User: How does a small helical binder grip a surface where greasy, aromatic side chains lie among acidic and polar ones? The target is a eukaryotic trafficking protein particle complex subunit.

Target sequence: MPGTFYFVIVGTKDNPIYEAEFTPQINELNEGSPMKEDQKHLSQFIIHTALDVVDELMWCYKESYLKVVDKFNEWYISAYVTANGMRFMLLHDTTNPEGIKNFFSEVHELYIKVLLNPFYEINSPITSKAFDNKVQQLRRKYLI

Starting minibinder, 71 residues: MSEQQERLNELIEEAMAGRLPRKERLIILQLILEFRRLGDSEEGRREKQEILDEIASRIAYYNEQYYRANQ

Predicted complex (target, then binder):
């Protein structure tokens, strides 16, 4: 029914460089909401717990898209790993492997464009509104 | 945000900063979910406090074991 998604790009120092919570209601851009803050900590902990599985799989797999790497109650964690060791993590409660794969692939293209900026330092937070807007467009397109 | 929710968020951040094994992280996740299920009645707040104490105790115990193993 209502699918809340939490997406994070995790840097090589295990640091979040981009985070987005996708609430299906009207409040997808409602920053600072008490409900958003409460859910954010839980989502972060779930993702952090799944990172160990991703790190094991990335040494065994040659594919960027790792699919579902962990499950917790009704939630799934899907992952995608770039060649430079960035880990894209998606917390979701829906079964949509094609949409998730496409979402990861296109966010990867956006991330590559961020790397083309000579002033961007790798592992730094991505604070660009243009990047965030494009991620939101991809979310609405692929994560139904 | 309630005082108990703020304390939970602090403990979550502490758990992420630590070196808890996956088994302990999964136990803490279940405790977090139990906390979120409880209401704000007197009994609910009491049970929430018990959960917070349990999470804190687990984090402290494992940090102590890690510290001793690296002495």
């Amino acid at each position: 029914m209502p699918g809340t998604f939490y997406f994070v790009i995790v840097g090589t120092k295990d640091n979040p460089i981009y985070e987005a919570e996708f609430t299906p209601q009207i409040n997808e851009l409602n920053e600072g909401s008490p409900m958003k803050e409460d859910q954010k900590h839980l989502s972060q902990f779930i993702i952090h717990t799944a990172l160990d599985v991703v790190d094991e799989l990335m040494w065994c797999y040659k594919e960027s898209y790792l699919k579902v790497v962990d499950k917790f109650n009704e939630w799934y964690i899907s992952a995608y790993v770039t060649a430079n060791g960035m880990r894209f993590m998606l917390l979701h409660d829906t079964t949509n492997p094609e949409g998730i794969k496409n979402f990861f692939s296109e966010v990867h293209e956006l991330y590559i464009k961020v790397l083309l900026n000579p002033f961007y330092e790798i592992n730094s937070p991505i604070t660009s509104k243009a990047f965030d807007n494009k991620v939101q467009q991809l979310r609405r397109k692929y994560l139904i | 945000m309630s005082e108990q929710q703020e304390r939970l968020n602090e403990l979550i951040e502490e758990a992420m900063a630590g070196r808890l094994p996956r088994k302990e992280r999964l136990i803490i996740l279940q405790l977090i979910l139990e906390f979120r299920r409880l209401g704000d009645s007197e009994e609910g707040r009491r049970e929430k406090q018990e959960i917070l104490d349990e999470i804190a105790s687990r984090i402290a115990y494992y940090n102590e074991q890690y510290y001793r193993a690296n002495q």

Model: It has to cover the nonpolar patch while giving the polar groups around it suitable partners. A target helix presents L42, F45 and I46 near the strand residues F72 and W75, bordered by H41, H48 and the acidic E37, D38, D52 and D70. The binder meets this site with its first two helices. Every structure and binding change here is a computational prediction, not an observation.

User: The starting sequence is our working design. What does R to Q at position 25 do?

Model: It ranks about the same. The binder's R25 rests against target F45 and T49 and hydrogen bonds to H48. Glutamine keeps the H48 bond and T49 contact but leaves F45, and binder M16 loses its backbone hydrogen bond to H48. A positive charge seems dispensable here in this setting. The working design keeps R25.

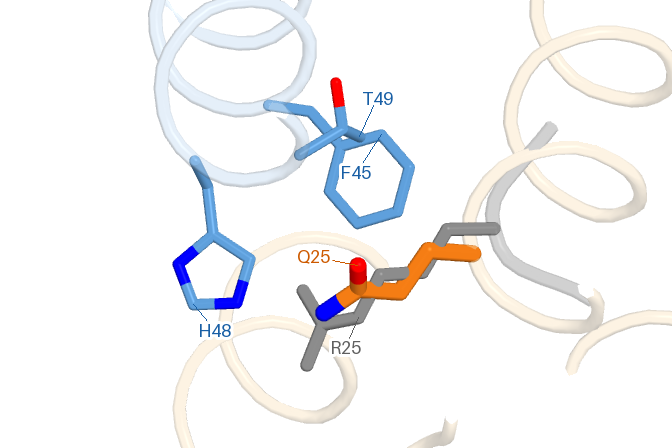
R to Q at position 25 near target F45, H48 and T49, with the old side chain gray, the new one orange and target residues blue. Dashes in these pictures mark polar contacts in a single prediction; the text goes by what most predictions agree on, which may be fewer bonds.

User: And L to I at position 33?

Model: Predicted binding is essentially unchanged. Leucine, on the second helix, lies against target F72 and W75. Isoleucine keeps both and also reaches L42, but the added contact brings no evident gain from this similarly sized, nonpolar side chain. L33 stays.

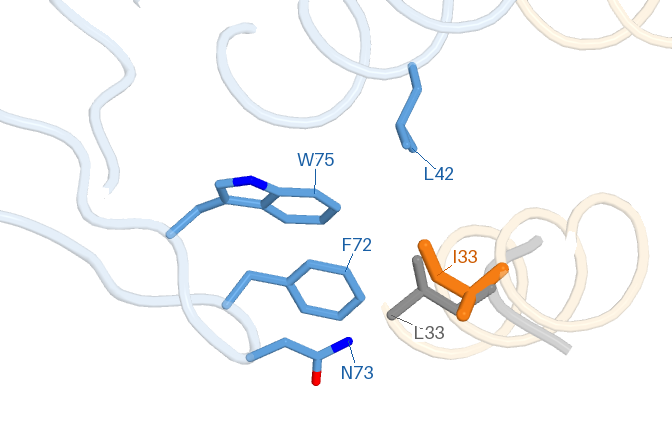
L to I at position 33, with target L42, F72, N73 and W75.

User: What about N to S at position 9, on the first helix?

Model: That is predicted to weaken binding. Asparagine touches target H41, and serine adds a hydrogen bond to it. However, binder E13 loses both its hydrogen bond and its packing with H41, while binder R36 gains contact with target D38. The new bond may simply displace a more useful interaction, and N9 is retained.

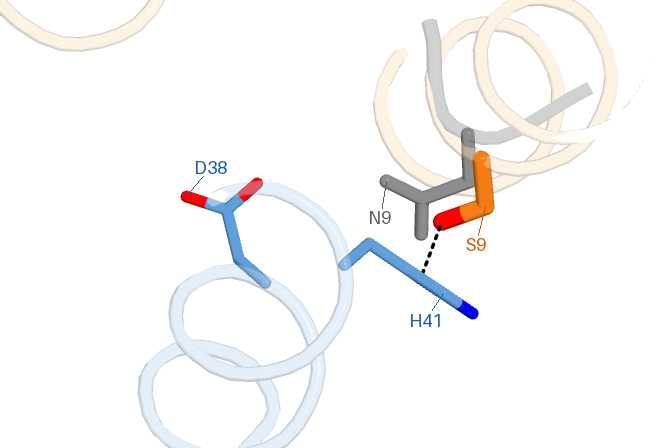
N to S at position 9, with target D38 and H41.

User: The next round combines I to M at position 12, R to K at 22, I to M at 32 and R to K at 36.

Model: The variant ranks far lower, with no reliable bound structure. In the working design, I12 and I32 both touch target F45, R22 pairs with target D70 and bonds to the T49 backbone, and R36 bonds to target Q39. The substitutions look conservative but disturb much of the interface at once, so none can be singled out. All are dropped.

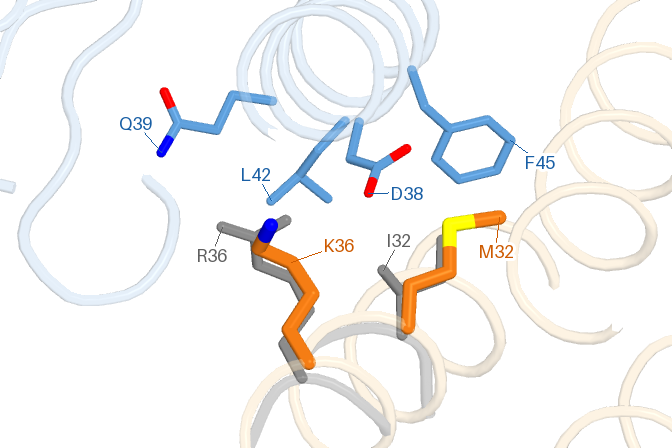
R to K at position 36 and I to M at 32, with target D38, Q39, L42 and F45.

User: What happens with L to F at position 29?

Model: Predicted binding is stronger. Leucine sits in the middle of the site, against target F45, I46, T49 and F72. Phenylalanine keeps I46 and F72 and trades the others for L42, N73 and W75. Binder Q30 gains a hydrogen bond to target N73, though binder R22 loses its bond to the T49 backbone. The larger ring probably fills the space between the target's helix and strands more completely. F29 joins the working design.

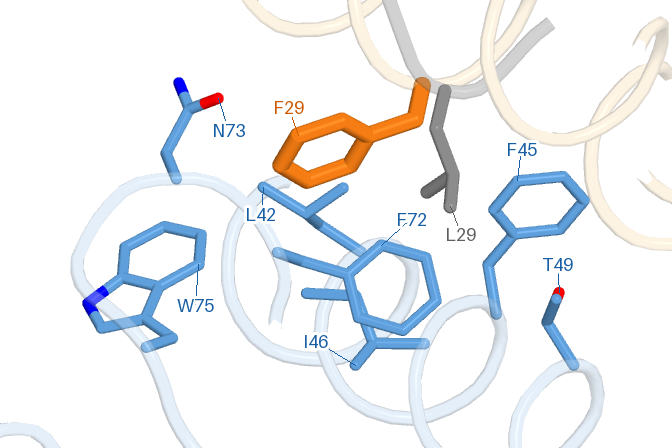
L to F at position 29, among target L42, F45, I46, T49, F72, N73 and W75.

User: On that background, what about N to Y at position 9, R to Y at 22, I to M at 32 and I to L at 55?

Model: Together they are predicted to bind much worse, and the binder's placement becomes uncertain. Tyrosine cannot reproduce R22's salt bridge with target D70. The other changes affect N9 at target H41, I32 at target L42 and F45, and third-helix I55, which has no consistent target contact. The cause is unresolved, and the working design stands.

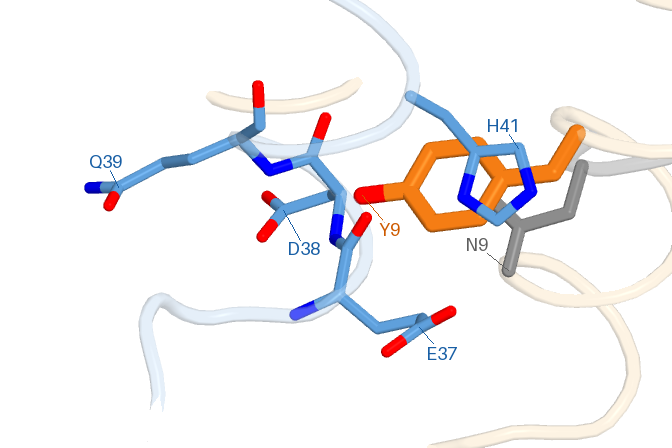
N to Y at position 9, with the variant laid onto the earlier design's pose near target E37, D38, Q39 and H41.

User: How does M to F at position 16 fare?

Model: It ranks far lower and is set aside. The binder's methionine lies along target Q44, F45 and H48, with a backbone hydrogen bond to H48. Phenylalanine yields no dependable complex to inspect, but a rigid ring may be unable to follow a surface that a flexible chain fits.

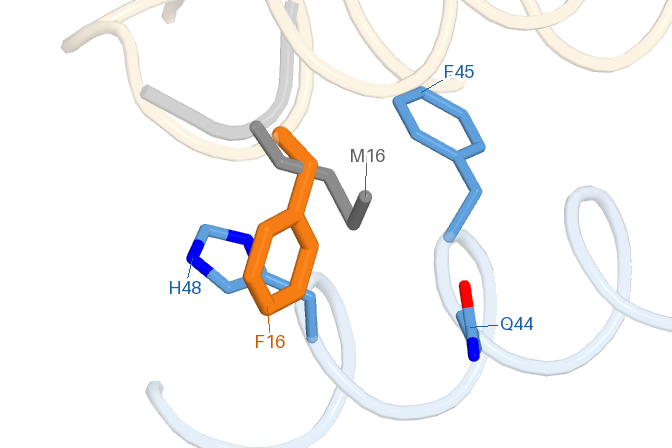
M to F at position 16, with the variant laid onto the earlier design's pose near target Q44, F45 and H48.

User: And A to R at position 15?

Model: Predicted binding is much weaker, with no clear docking arrangement. The binder's alanine puts just a methyl group against target F45. Arginine plausibly brings too much bulk and charge to that close, nonpolar contact, so A15 remains.

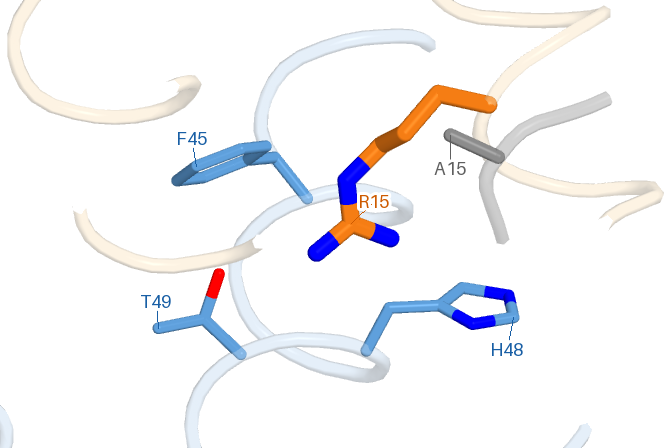
A to R at position 15, with target F45, H48 and T49.

User: Consider I to N at position 12, M to I at 16, I to P at 32 and R to A at 36.

Model: This set is predicted to weaken binding greatly and is discarded. Binder I12, M16 and I32 all surround target F45, while R36 touches target L42. Asparagine adds polarity and proline tends to disrupt a helix, but without a trustworthy structure or separate variants, these remain possible explanations.

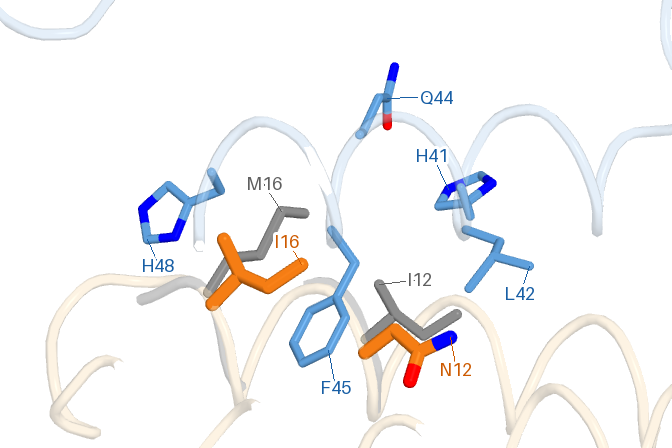
M to I at position 16 and I to N at 12, with the variant laid onto the earlier design's pose near target H41, L42, Q44, F45 and H48.

User: What about N to D at position 9, M to E at 16, R to E at 22 and L to G at 33?

Model: The combination ranks far lower, and no convincing complex emerges. It adds negative charge facing an already acidic site, including a reversal opposite target D70. Glycine also removes the side chain that touches target W75. Either could contribute, and nothing carries forward.

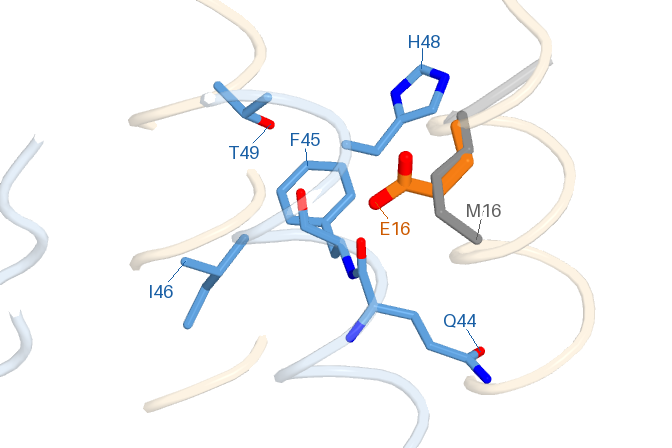
M to E at position 16, with the variant laid onto the earlier design's pose near target Q44, F45, I46, H48 and T49.

User: What does N to Y at position 9 do by itself?

Model: On this working design it is predicted to bind far worse. Asparagine contacts target H41, whereas the tyrosine variant has no reliable placement, so the contacts don't explain the drop. N9 stays.

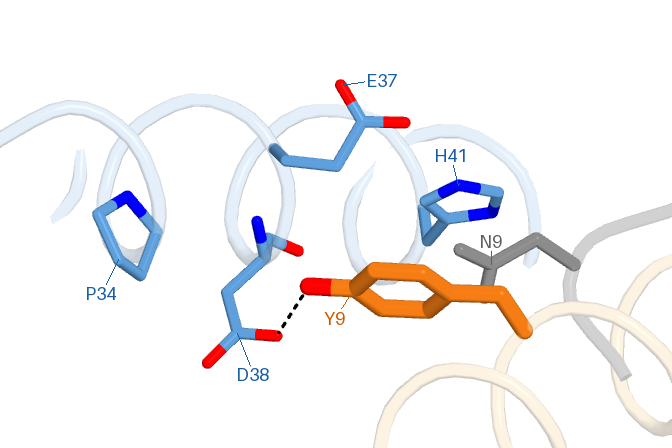
N to Y at position 9, with target P34, E37, D38 and H41.

User: Next come I to F at position 12, R to K at 22, I to E at 28 and I to T at 32.

Model: Predicted binding is far weaker, and the binding geometry is left uncertain. These binder isoleucines all touch target F45. Enlarging one and making the others charged or polar could spoil that nonpolar cluster, though the partner of target D70 changes too. The working design is unchanged.

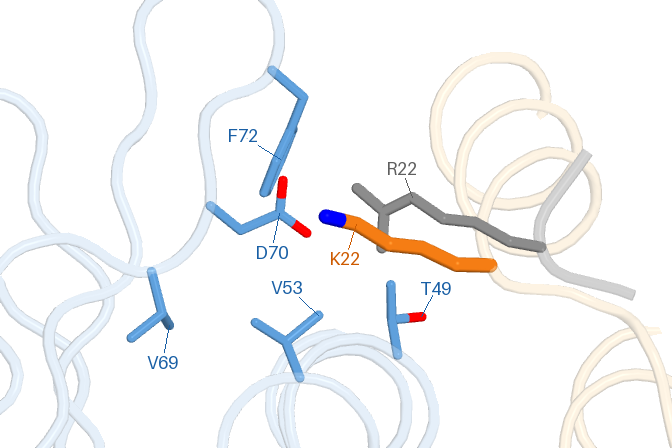
R to K at position 22, with target T49, V53, V69, D70 and F72.

User: How about L to R at position 26?

Model: It ranks much lower, without a credible bound arrangement. In the working design, L26 rests on target F72. Although the target's acidic D70 is nearby, losing a compact nonpolar cover for that ring may cost more than a positive charge can return. Leucine is kept.

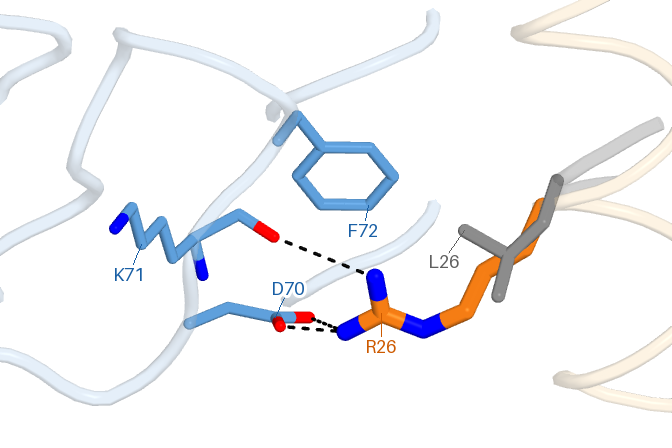
L to R at position 26, with target D70, K71 and F72.

User: And Q to S at position 5, R to K at 25, I to R at 32 and R to V at 36?

Model: That variant is predicted to bind far worse and is not kept. Binder Q5 touches target D38, R25 bonds to target H48, and I32 and R36 meet target L42. A charge at position 32, beside target L42 and F45, is a plausible problem, but there is no dependable structure and the effects cannot be separated.

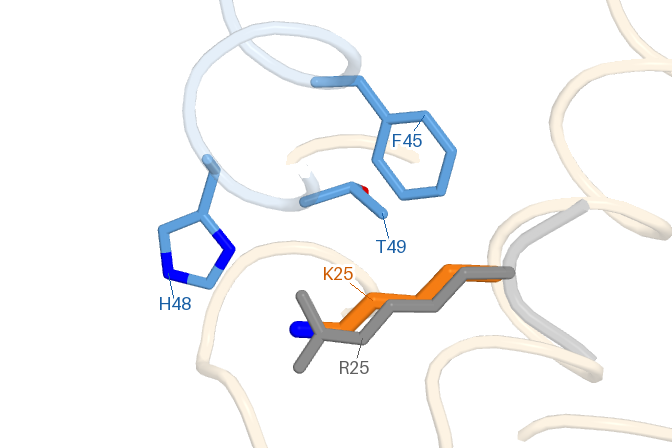
R to K at position 25, with the variant laid onto the earlier design's pose near target F45, H48 and T49.

User: What does A to S at position 15 give?

Model: Weaker predicted binding. Serine only grazes target F45, where alanine sits against it, and binder R25 loses its hydrogen bond to target H48. Together with the arginine result, this suggests that position 15 prefers a small, nonpolar side chain. Alanine stays.

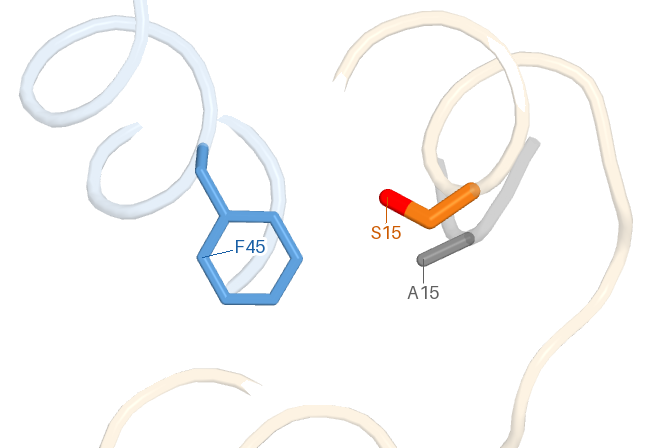
A to S at position 15, beside target F45.

User: What about R to K at position 22 alone?

Model: It is predicted to weaken binding sharply, leaving no well-defined complex. Lysine keeps the positive charge, so the salt bridge to target D70 may depend on arginine's reach and broad, flat hydrogen-bonding group. This substitution could also account for the earlier losses in sets that contain it, without clearing their other members. R22 is retained.

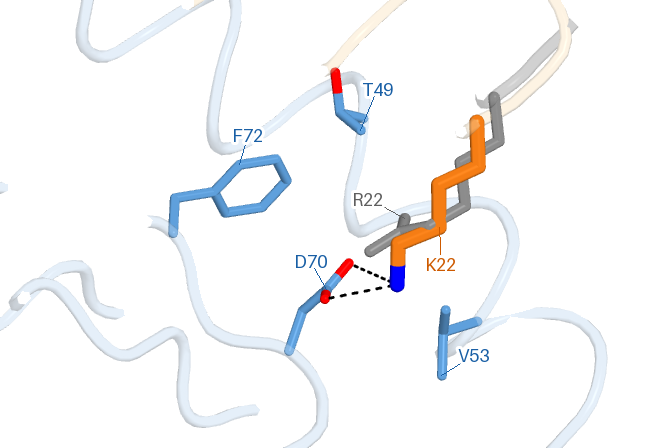
R to K at position 22, with target T49, V53, D70 and F72.

User: Now take N to W at position 9, R to K at 25, L to Y at 33 and R to I at 36.

Model: This combination ranks higher and becomes the working design. Binder W9 keeps the contact with target H41, extends to E37 and hydrogen bonds to D38. K25 preserves arginine's contacts with target F45, H48 and T49 and adds a salt bridge to D52. Y33 stays on target W75, and I36 touches target D38 as well as L42.

Elsewhere, binder F29 gains contact with target F45, while binder M1 leaves target E37, Q5 leaves D38, and M16 loses its backbone bond to H48. Broader coverage and the new charge pair may outweigh those losses, but no single substitution can take the credit.

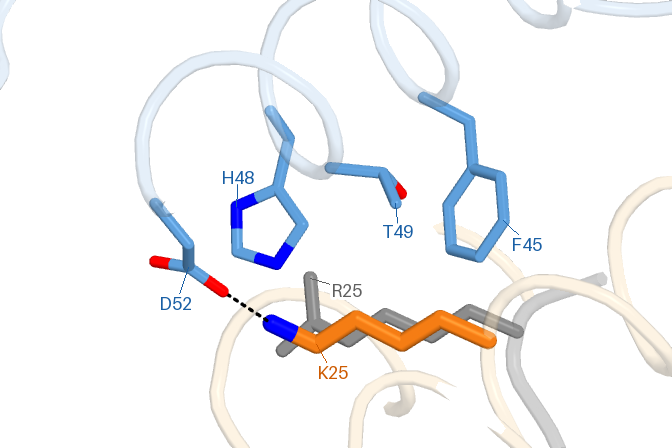
R to K at position 25, with target F45, H48, T49 and D52.

User: From there, what of A to K at position 15, M to L at 16, R to M at 22 and Y to F at 33?

Model: Predicted binding is much weaker, and the binder has no reliable placement. Methionine at 22 cannot form the salt bridge to target D70, and lysine at 15 puts a long, charged chain near target F45 and H48. Both echo earlier losses, but binder M16 at target F45 and H48 and binder Y33 at W75 change too, so the blame cannot be assigned. All are dropped.

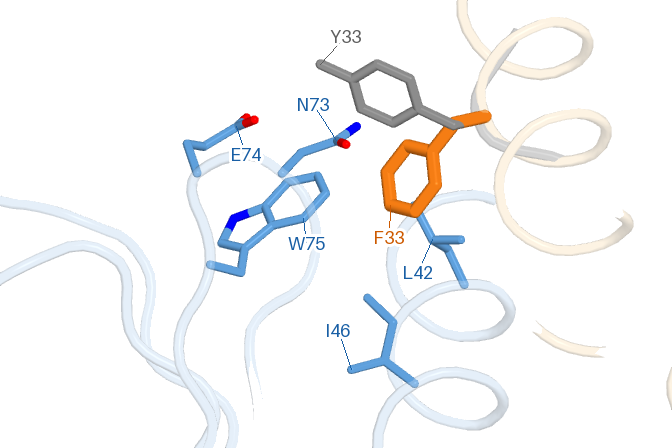
Y to F at position 33, with the variant laid onto the earlier design's pose near target L42, I46, N73, E74 and W75.

User: And W to Y at position 9?

Model: It is predicted to bind better and is carried forward. Like tryptophan, tyrosine touches target E37 and H41 and hydrogen bonds to D38, but it also packs against D38 and bonds to its backbone. Its hydroxyl probably suits this polar edge. Yet tyrosine here ranks far lower before positions 25, 33 and 36 change, so its value appears to depend on the rest of the binder.

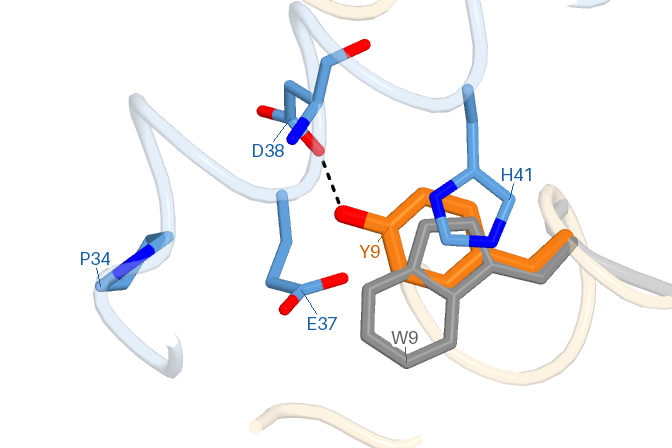
W to Y at position 9, with target P34, E37, D38 and H41.

User: Which design comes out best, and what does this target want from a binder?

Model: The best is this last working design, which differs from the start by Y9, K25, F29, Y33 and I36. It is predicted to bind far better than the start, with a confidently modelled interface.

Final sequence: MSEQQERLYELIEEAMAGRLPRKEKLIIFQLIYEFIRLGDSEEGRREKQEILDEIASRIAYYNEQYYRANQ

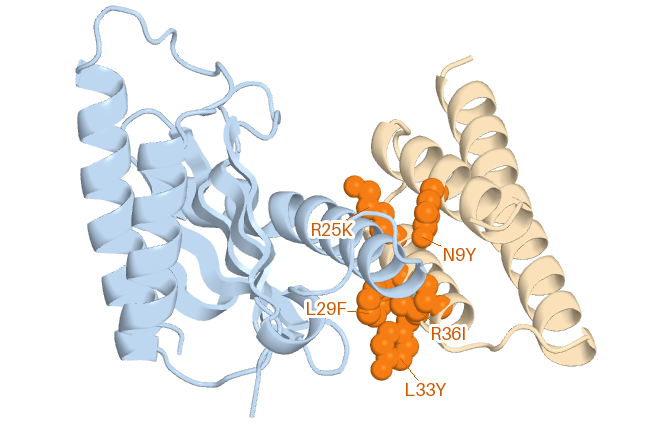
The whole final complex, with the target pale blue, the binder pale orange and side chains that differ from the start as orange spheres.

The predictions favor a nonpolar center, with binder F29 spanning target L42, F45, I46, F72 and W75, and binder L26 covering F72. Binder I12, M16, I28 and I32 surround target F45, though the isoleucines change only in combinations. Position 15 does best small and nonpolar, and position 16 prefers methionine to phenylalanine.

At the rim, they favor arginine at binder position 22 for target D70, and a hydrogen-bonding side chain at 25 for target H48, with lysine also reaching D52. Binder Q30 and Y33 hydrogen bond to target N73 and E74. Binder Y9 suits target E37, D38 and H41 in the design that also carries K25, Y33 and I36.

They disfavor arginine at 15 or 26, serine at 9 or 15, and even the mild change to lysine at 22. They also caution against assuming that a side chain suited to one version of the binder will suit another.